The starting design was a nanobody directed against copper resistance protein C from Pseudomonadota. No binding was measured, and all structures and outcomes described here came from computational prediction.

Target sequence: MKKTAISRGVLALIATGTMVFSQLALAHAHLASSVPAANAAVTPAPQHITLSFTEDVEAAFSGVDVMNAQHKAVGEKARLDGKQHDRLRVDFAQPLTQGAYQVNWHVLSVDGHKTHGSYTFTVK

Starting nanobody: QVKLEESGGGLVQAGRSLRLSCAASEHLSSLKAMGWFRQAPGKERESVAVIVLSDGSTSYADSVKGRFTISRDNAKKTLYLQMNSLKPEDTAVYYCAAVSKRNPALLSWGQGTQVTVSS

Modelled complex:
Amino acid sequence: MKKTAISRGVLALIATGTMVFSQLALAHAHLASSVPAANAAVTPAPQHITLSFTEDVEAAFSGVDVMNAQHKAVGEKARLDGKQHDRLRVDFAQPLTQGAYQVNWHVLSVDGHKTHGSYTFTVK
Amino acid sequence: QVKLEESGGGLVQAGRSLRLSCAASEHLSSLKAMGWFRQAPGKERESVAVIVLSDGSTSYADSVKGRFTISRDNAKKTLYLQMNSLKPEDTAVYYCAAVSKRNPALLSWGQGTQVTVSS
Repeated sequence: MKKTAISRGVLALIATGTMVFSQLALAHAHLASSVPAANAAVTPAPQHITLSFTEDVEAAFSGVDVMNAQHKAVGEKARLDGKQHDRLRVDFAQPLTQGAYQVNWHVLSVDGHKTHGSYTFTVK
Repeated sequence: QVKLEESGGGLVQAGRSLRLSCAASEHLSSLKAMGWFRQAPGKERESVAVIVLSDGSTSYADSVKGRFTISRDNAKKTLYLQMNSLKPEDTAVYYCAAVSKRNPALLSWGQGTQVTVSS
């Protein structure tokens, strides 16, 4: 009987989700979502990206670097996306070409704690 | 990495004023932004006031707008916080912070200065 292997696979996924939720309950700002999403492959090429955080950030103390497949920086300096203090936006002055893009972010939350991370997206 | 030293804290009666200073170890032109944060007992640290050093634009927490003013003196390498109409809820340790222009991920903090507002 091999039914226990199927049950273990389902339980492992549930346990992983629980651990991620516990870490997101911290006071520090963490990346909650992005457009395009992490690891997304998108078409057409986006004219901007947005990064949403679990709490408000200080844009003047924060930054987002977008690198193309040739390791060249693209995009304008990140700024708050409208009046939402938990969301940063990067506009692109020129259309993005096909390929992979790495997004490196560092933020200072309004509670004075810094965090950083990275993710990728692809333009088909 | 820039070193920051706060001064000017103390005990003050509600309704009075206090000016905090933050001396930087290098010219402010090497910095992207500076700001004041505060932490009251039992509360999370919060942003109070921020200045972008390239263009002088400022932002303030809603709780201090109209009462507090952030400013700088480039010749003295000093950041200020003028705190008017102080309230007991302004009681906190006040921290100066700065971020480098050349390495914007490099964040520096001062040691903090205590402000106590008595009713």

Residues are numbered sequentially along each chain, not by an antibody scheme, and all replacements were in the binder.

The nanobody sat across two target strands and their neighbouring loops. Its Ala33, Val50, Ala97, Val99 and Leu107 clustered around target Phe61, while its Lys32 hydrogen-bonded to the backbone of target Ala60 and Ser62. CDR3 also reached target His106, Leu108 and Lys114. In the framework, Phe37, Arg45, Ser47 and Trp109 lay along the target from Leu108 to Gly112, and Ser47 hydrogen-bonded to target Glu58 and Val110.

## Variant 1

Ala97Pro altered a CDR3 residue resting against target Phe61. It was predicted to strengthen binding and was carried forward. Proline kept the same contact, so the gain may have come from a stiffer CDR3 base or a closer fit to the aromatic ring.

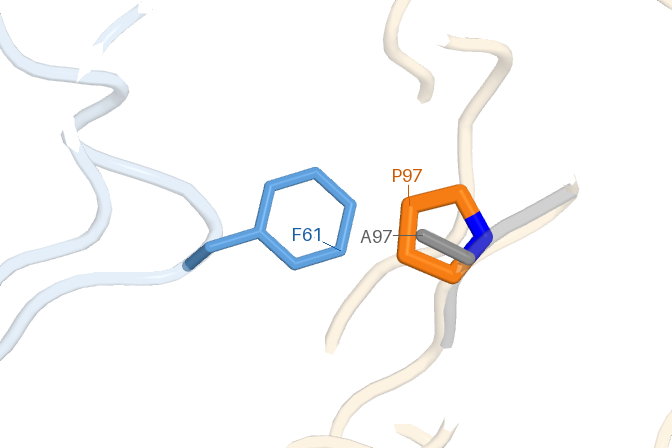
Ala97Pro beside target Phe61, with the old side chain in gray, the new one in orange and the target in blue. Throughout, dashed lines are the polar contacts of just the one model drawn; only those that persist from model to model count as bonds in the text.

## Variant 2

Ala33Tyr in CDR1 was combined with Pro97Val, Ala98Lys and Leu107Ala in CDR3. Ala33 had contacted target Ala60 and Phe61, Pro97 had met Phe61, Ala98 had grazed it, and Leu107 had spanned Phe61 and Leu108. In silico, the set lowered affinity sharply relative to variant 1. No reliable binding mode emerged. Crowding by tyrosine and loss of the leucine surface were both plausible causes.

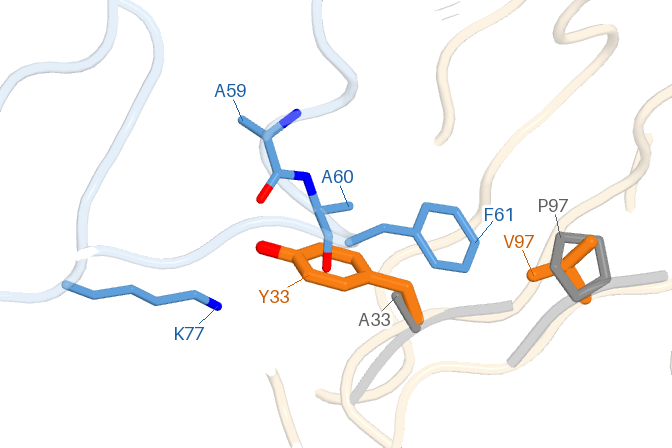
Ala33Tyr and Pro97Val, overlaid on the earlier design's pose, with target Ala59, Ala60, Phe61 and Lys77.

## Variant 3

Ala98Phe, Val99Ile, Pro104Asp and Ala105Thr all fell in CDR3. Val99 had rested on target Phe61, Ala98 had skimmed it, and Pro104 had brushed Phe61 and His106. Ala105 had contacted target His106 and made a backbone hydrogen bond to Lys114. The prediction was a probable impairment.

Ile99 stayed on Phe61, Phe98 remained peripheral, and Asp104 hydrogen-bonded to His106. However, Thr105 lost both interactions of the alanine, and binder Lys32 lost its bond to target Ser62. These losses may have outweighed the new bond.

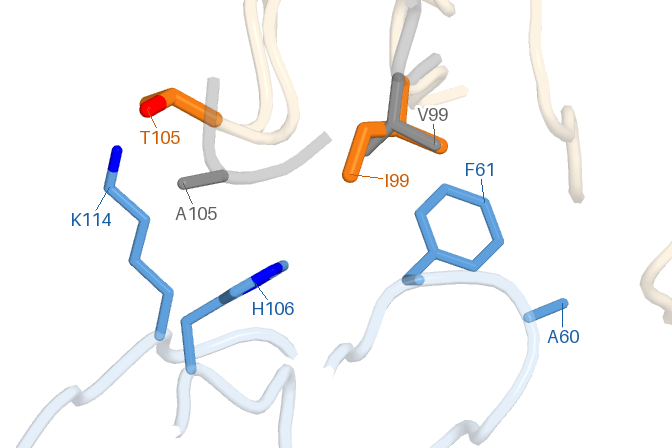
Val99Ile and Ala105Thr with target Ala60, Phe61, His106 and Lys114.

## Variant 4

Ala105Val changed only the residue that lay against target His106 and bonded through its backbone to Lys114. Predicted binding was about the same, and variant 1 remained the best design so far. Valine kept the histidine contact without the hydrogen bond, its added nonpolar surface perhaps offsetting the loss.

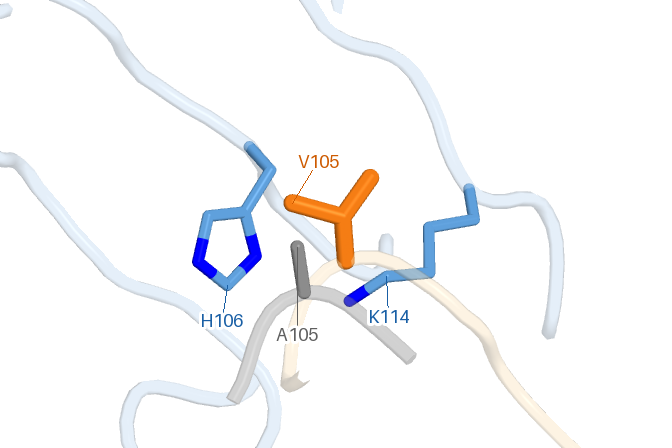
Ala105Val with target His106 and Lys114.

## Variant 5

Pro104Val replaced a proline at the fringe of target Phe61 and His106. It made modelled binding weaker and was not kept. Valine touched the same residues just as lightly, so the contacts offered no explanation. In this version of the loop, proline may have supplied useful rigidity.

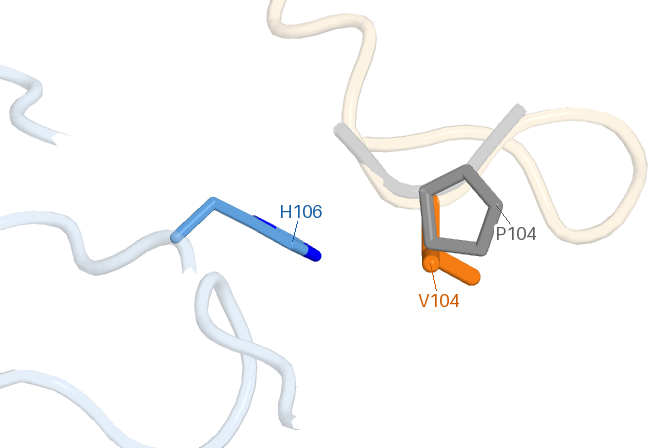
Pro104Val beside target His106.

## Variant 6

Ala105Leu and Leu107Val were introduced together. Ala105 had engaged target His106 and Lys114, and Leu107 had covered target Phe61 and Leu108. The pair raised computed affinity and became the best design so far.

Leu105 lay against His106 without the backbone bond, while Val107 kept Phe61 and exchanged Leu108 for Lys114. In the framework, Phe37 reached target Asp111 and Arg45 hydrogen-bonded to its backbone. Redistributing bulk along CDR3 may have let the whole nanobody settle more closely.

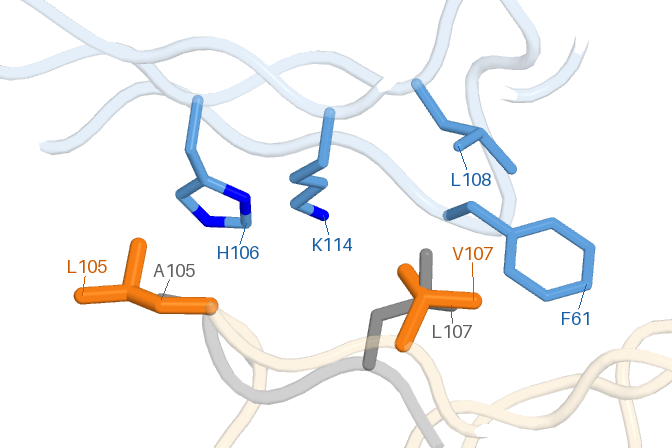
Leu107Val and Ala105Leu with target Phe61, His106, Leu108 and Lys114.

## Variant 7

This variant combined Met34Leu in CDR1 with Ala98Met, Pro104Ile and Val107Glu. Met34 and Ala98 had only grazed target Phe61, Pro104 now made a backbone hydrogen bond to target Lys114, and Val107 had contacted both. A severe impairment was predicted relative to variant 6.

Leu34 and Met98 stayed marginal, Ile104 lost steady contact, and Glu107 left Phe61 without forming a salt bridge to Lys114. Binder Leu105 gained contact with both residues, but Phe37 lost target Val110 and Asp111, and Lys32 lost its bond to target Ser62. The scattered losses suggested a shifted pose.

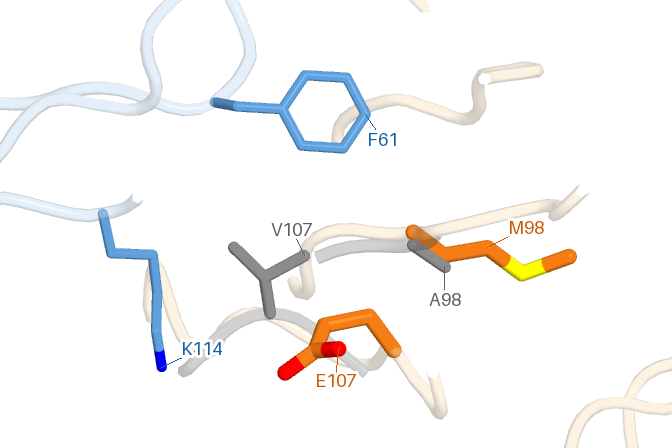
Val107Glu and Ala98Met with target Phe61 and Lys114, the old binder overlaid on the new pose.

## Variant 8

Lys32Ser, Pro97His and Leu105Val replaced residues that had engaged the target's Ser62 backbone, Phe61 and His106, respectively. Together they greatly reduced predicted binding, and the complex could not be modelled with confidence. Histidine may have been too large for the space beside Phe61, although its effect was not isolated.

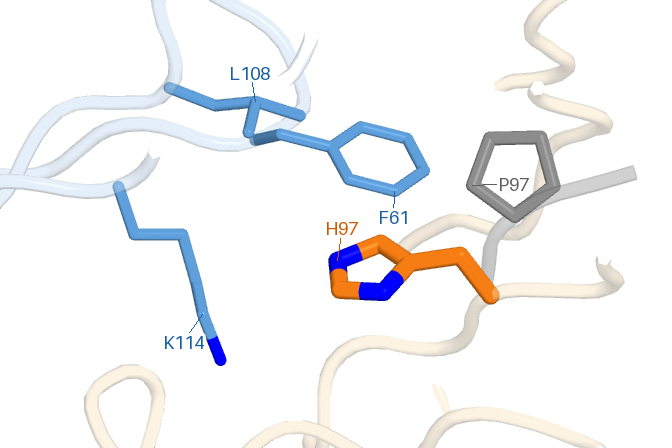
Pro97His with target Phe61, Leu108 and Lys114.

## Variant 9

Met34Arg altered a residue in marginal contact with target Phe61. It was predicted to make binding much weaker than in variant 6. Arginine was equally marginal, yet binder Phe37 and Arg45 lost their contact and hydrogen bond with target Asp111. This position usually points into the nanobody core, where a long, charged side chain could have distorted the binding face.

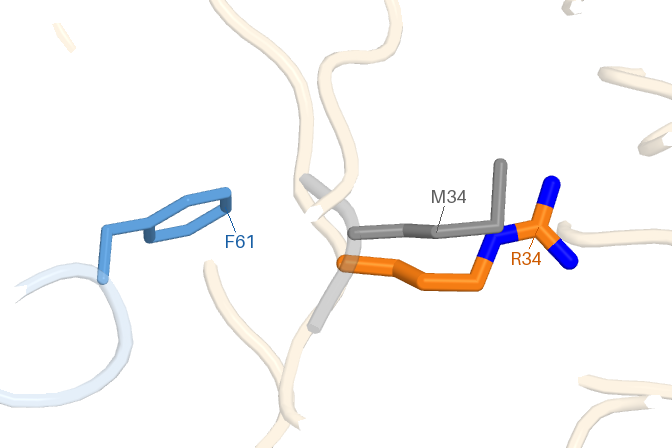
Met34Arg near target Phe61.

## Variant 10

Lys32Ser, Pro97Ala, Leu106Gly and Val107Leu were applied together. Lys32 had bonded to target Ser62, Pro97 and Val107 had met target Phe61, and Val107 had also reached Lys114. Binder Leu106 had made no lasting contact. Computed affinity fell, leaving variant 6 ahead.

Ser32 lost the hydrogen bond, Ala97 stayed on Phe61, Gly106 brushed Lys114, and Leu107 added target Leu108. Binder Phe37 traded target Val110 and Asp111 for Phe61. Weaker framework anchoring or a more flexible CDR3 could have been responsible.

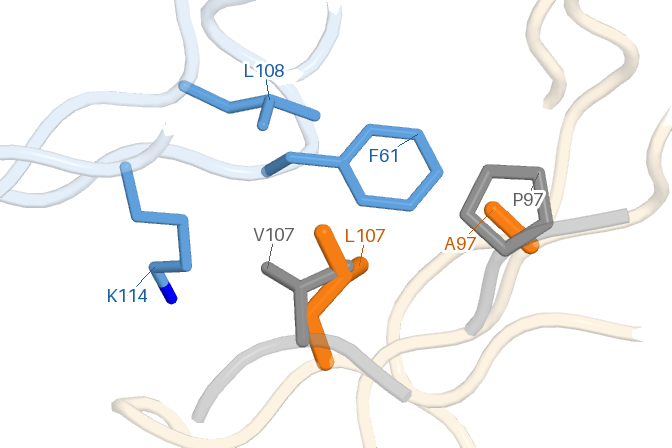
Val107Leu and Pro97Ala with target Phe61, Leu108 and Lys114.

## Variant 11

Ala33Ser, Pro97Ala, Pro104Arg and Leu105Thr were tested next. Ala33 had lain against target Ala60 and Phe61, Pro97 against Phe61 and Leu105 against His106, while Pro104 had bonded to Lys114. The likely result was a large impairment, with no dependable pose predicted. Hydroxyl groups at nonpolar contacts, or an arginine near target Lys114, may have contributed.

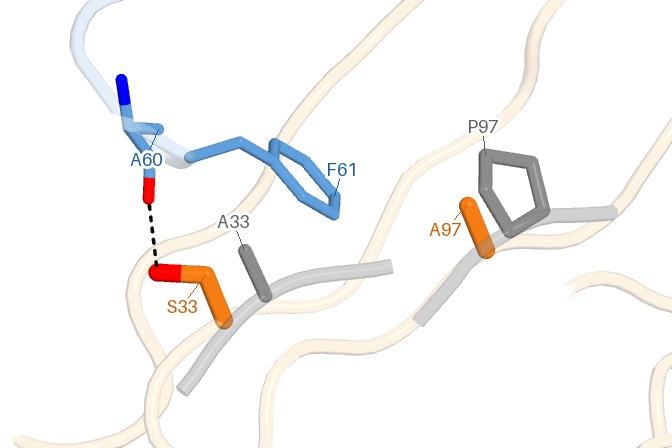
Ala33Ser and Pro97Ala with target Ala60 and Phe61.

## Variant 12

Lys32Asn and the CDR2 replacement Val52Thr accompanied Val99Glu and Val107Asp. Lys32 had bonded to target Ser62, and Val52 had skimmed Ala60. Both CDR3 valines had contacted target Phe61, with Val107 also touching Lys114. The combination improved predicted binding over variant 6 and was carried forward.

Glu99 retained Phe61, lay against and hydrogen-bonded to target His106, and formed a salt bridge with Lys114. Binder Leu105 also reached target His116. Asn32 had no steady partner, and Thr52 and Asp107 touched the target only lightly. Glutamate was the likeliest contributor, since its methylenes could cover the ring while its carboxylate reached the histidine and lysine, but it was never tested alone.

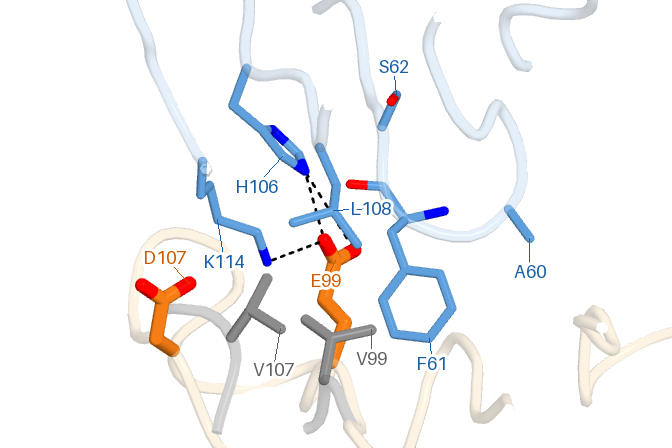
Val99Glu and Val107Asp with target Ala60, Phe61, Ser62, His106, Leu108 and Lys114.

## Variant 13

Met34Trp changed the methionine that skimmed target Phe61. Modelled binding was weaker than in variant 12. Tryptophan added no contact, and binder Phe37 and Arg45 lost the same interactions with target Asp111 as in variant 9. Both results suggested an indirect disturbance from oversized side chains in the core.

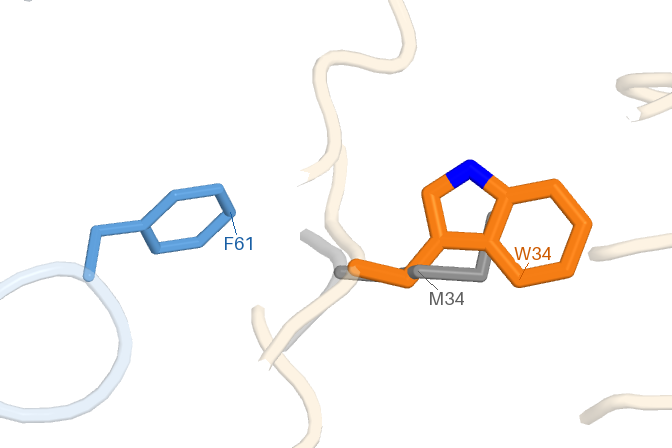
Met34Trp near target Phe61.

## Variant 14

This variant carried Pro97Ala, Pro104Val and Leu106Glu. Pro97 had contacted target Phe61, Pro104 had made a backbone bond to target Lys114, and Leu106 had grazed that lysine. In silico, affinity rose above that of variant 12, giving a new best design so far.

Ala97 kept Phe61, and Val104 kept the backbone bond while settling against target His106. Glu106 had no stable contact, but binder Asp107 now met Phe61 and formed a salt bridge with Lys114. Binder Phe37 lost target Asp111, and Glu99 lost its close fit against His106 while retaining the hydrogen bond. Removing the prolines may have let the acidic loop adjust around the lysine. Given variants 1 and 5, their value appeared to depend on the surrounding sequence.

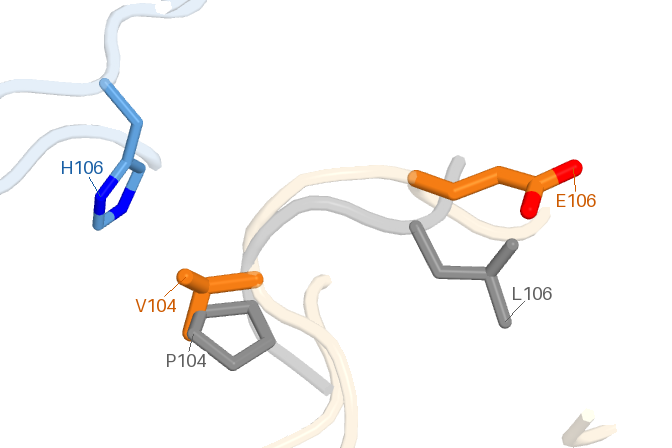
Pro104Val and Leu106Glu beside target His106.

## Variant 15

Thr52Phe, Ala98Tyr and Asp107Ile were combined. Thr52 had brushed target Ala60 and Ala98 had brushed Phe61, while Asp107 had contacted Phe61 and paired with Lys114. The prediction was a major impairment relative to variant 14.

Phe52 reached target Lys77, Tyr98 stayed peripheral, and Ile107 covered Phe61 and Leu108 without the salt bridge. Binder Ala97 lost Phe61, Trp109 lost target Gly112, and Arg45 lost its bond to target Asp111. The added bulk may have displaced the binder, compounding the loss of charge pairing.

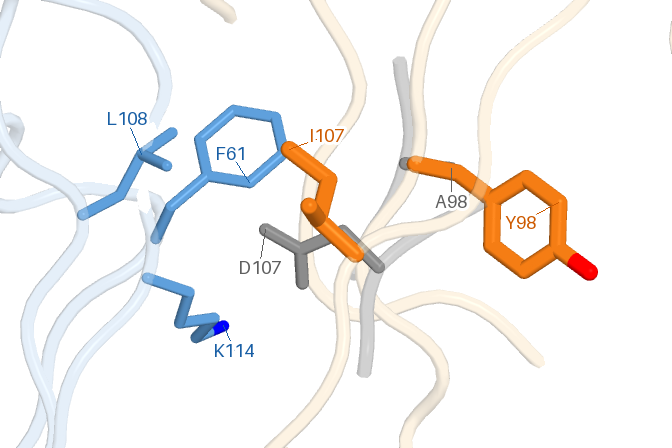
Asp107Ile and Ala98Tyr with target Phe61, Leu108 and Lys114.

## Final design and target preferences

Variant 14 was the best overall, with a confidently modelled interface and far better predicted binding than the start. It differed from the start by Lys32Asn, Val52Thr, Val99Glu, Pro104Val, Ala105Leu, Leu106Glu and Leu107Asp.

Final nanobody: QVKLEESGGGLVQAGRSLRLSCAASEHLSSLNAMGWFRQAPGKERESVAVITLSDGSTSYADSVKGRFTISRDNAKKTLYLQMNSLKPEDTAVYYCAAESKRNVLEDSWGQGTQVTVSS

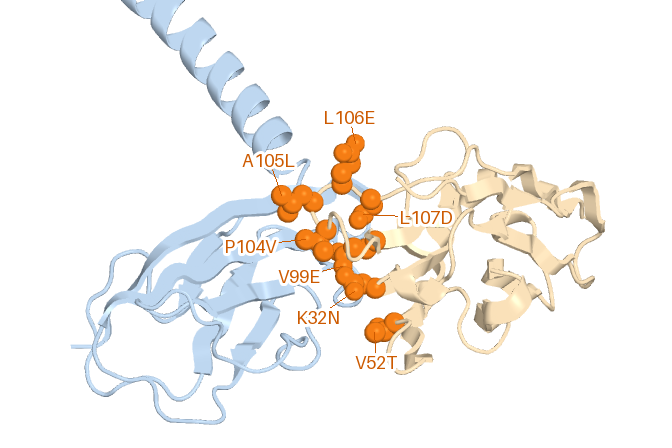
The final complex, with the target in pale blue, the binder in pale orange and side chains differing from the start as orange spheres.

The predictions favored compact side chains around target Phe61, supplied by binder Ala33, Val50 and alanine or proline at position 97. Beside the ring, they favored acidic residues able to pair with target Lys114, namely Glu99 and Asp107, with Glu99 also bonding to target His106. Charge alone did not suffice, since Glu107 formed no salt bridge. Nonpolar Val104 and Leu105 covered target His106, and the leucine extended to His116. Binder Phe37, Arg45, Ser47 and Trp109, never varied, held the target around Glu58 and from Leu108 to Gly112, whereas the hydrogen bonding of binder Lys32 was dispensable.

The predictions argued most directly against replacing binder Met34 with a larger or charged residue. Variants with bulky residues at binder positions 33, 52, 97 or 98, or threonine at 105, also fared poorly, although those replacements were only tested in combination.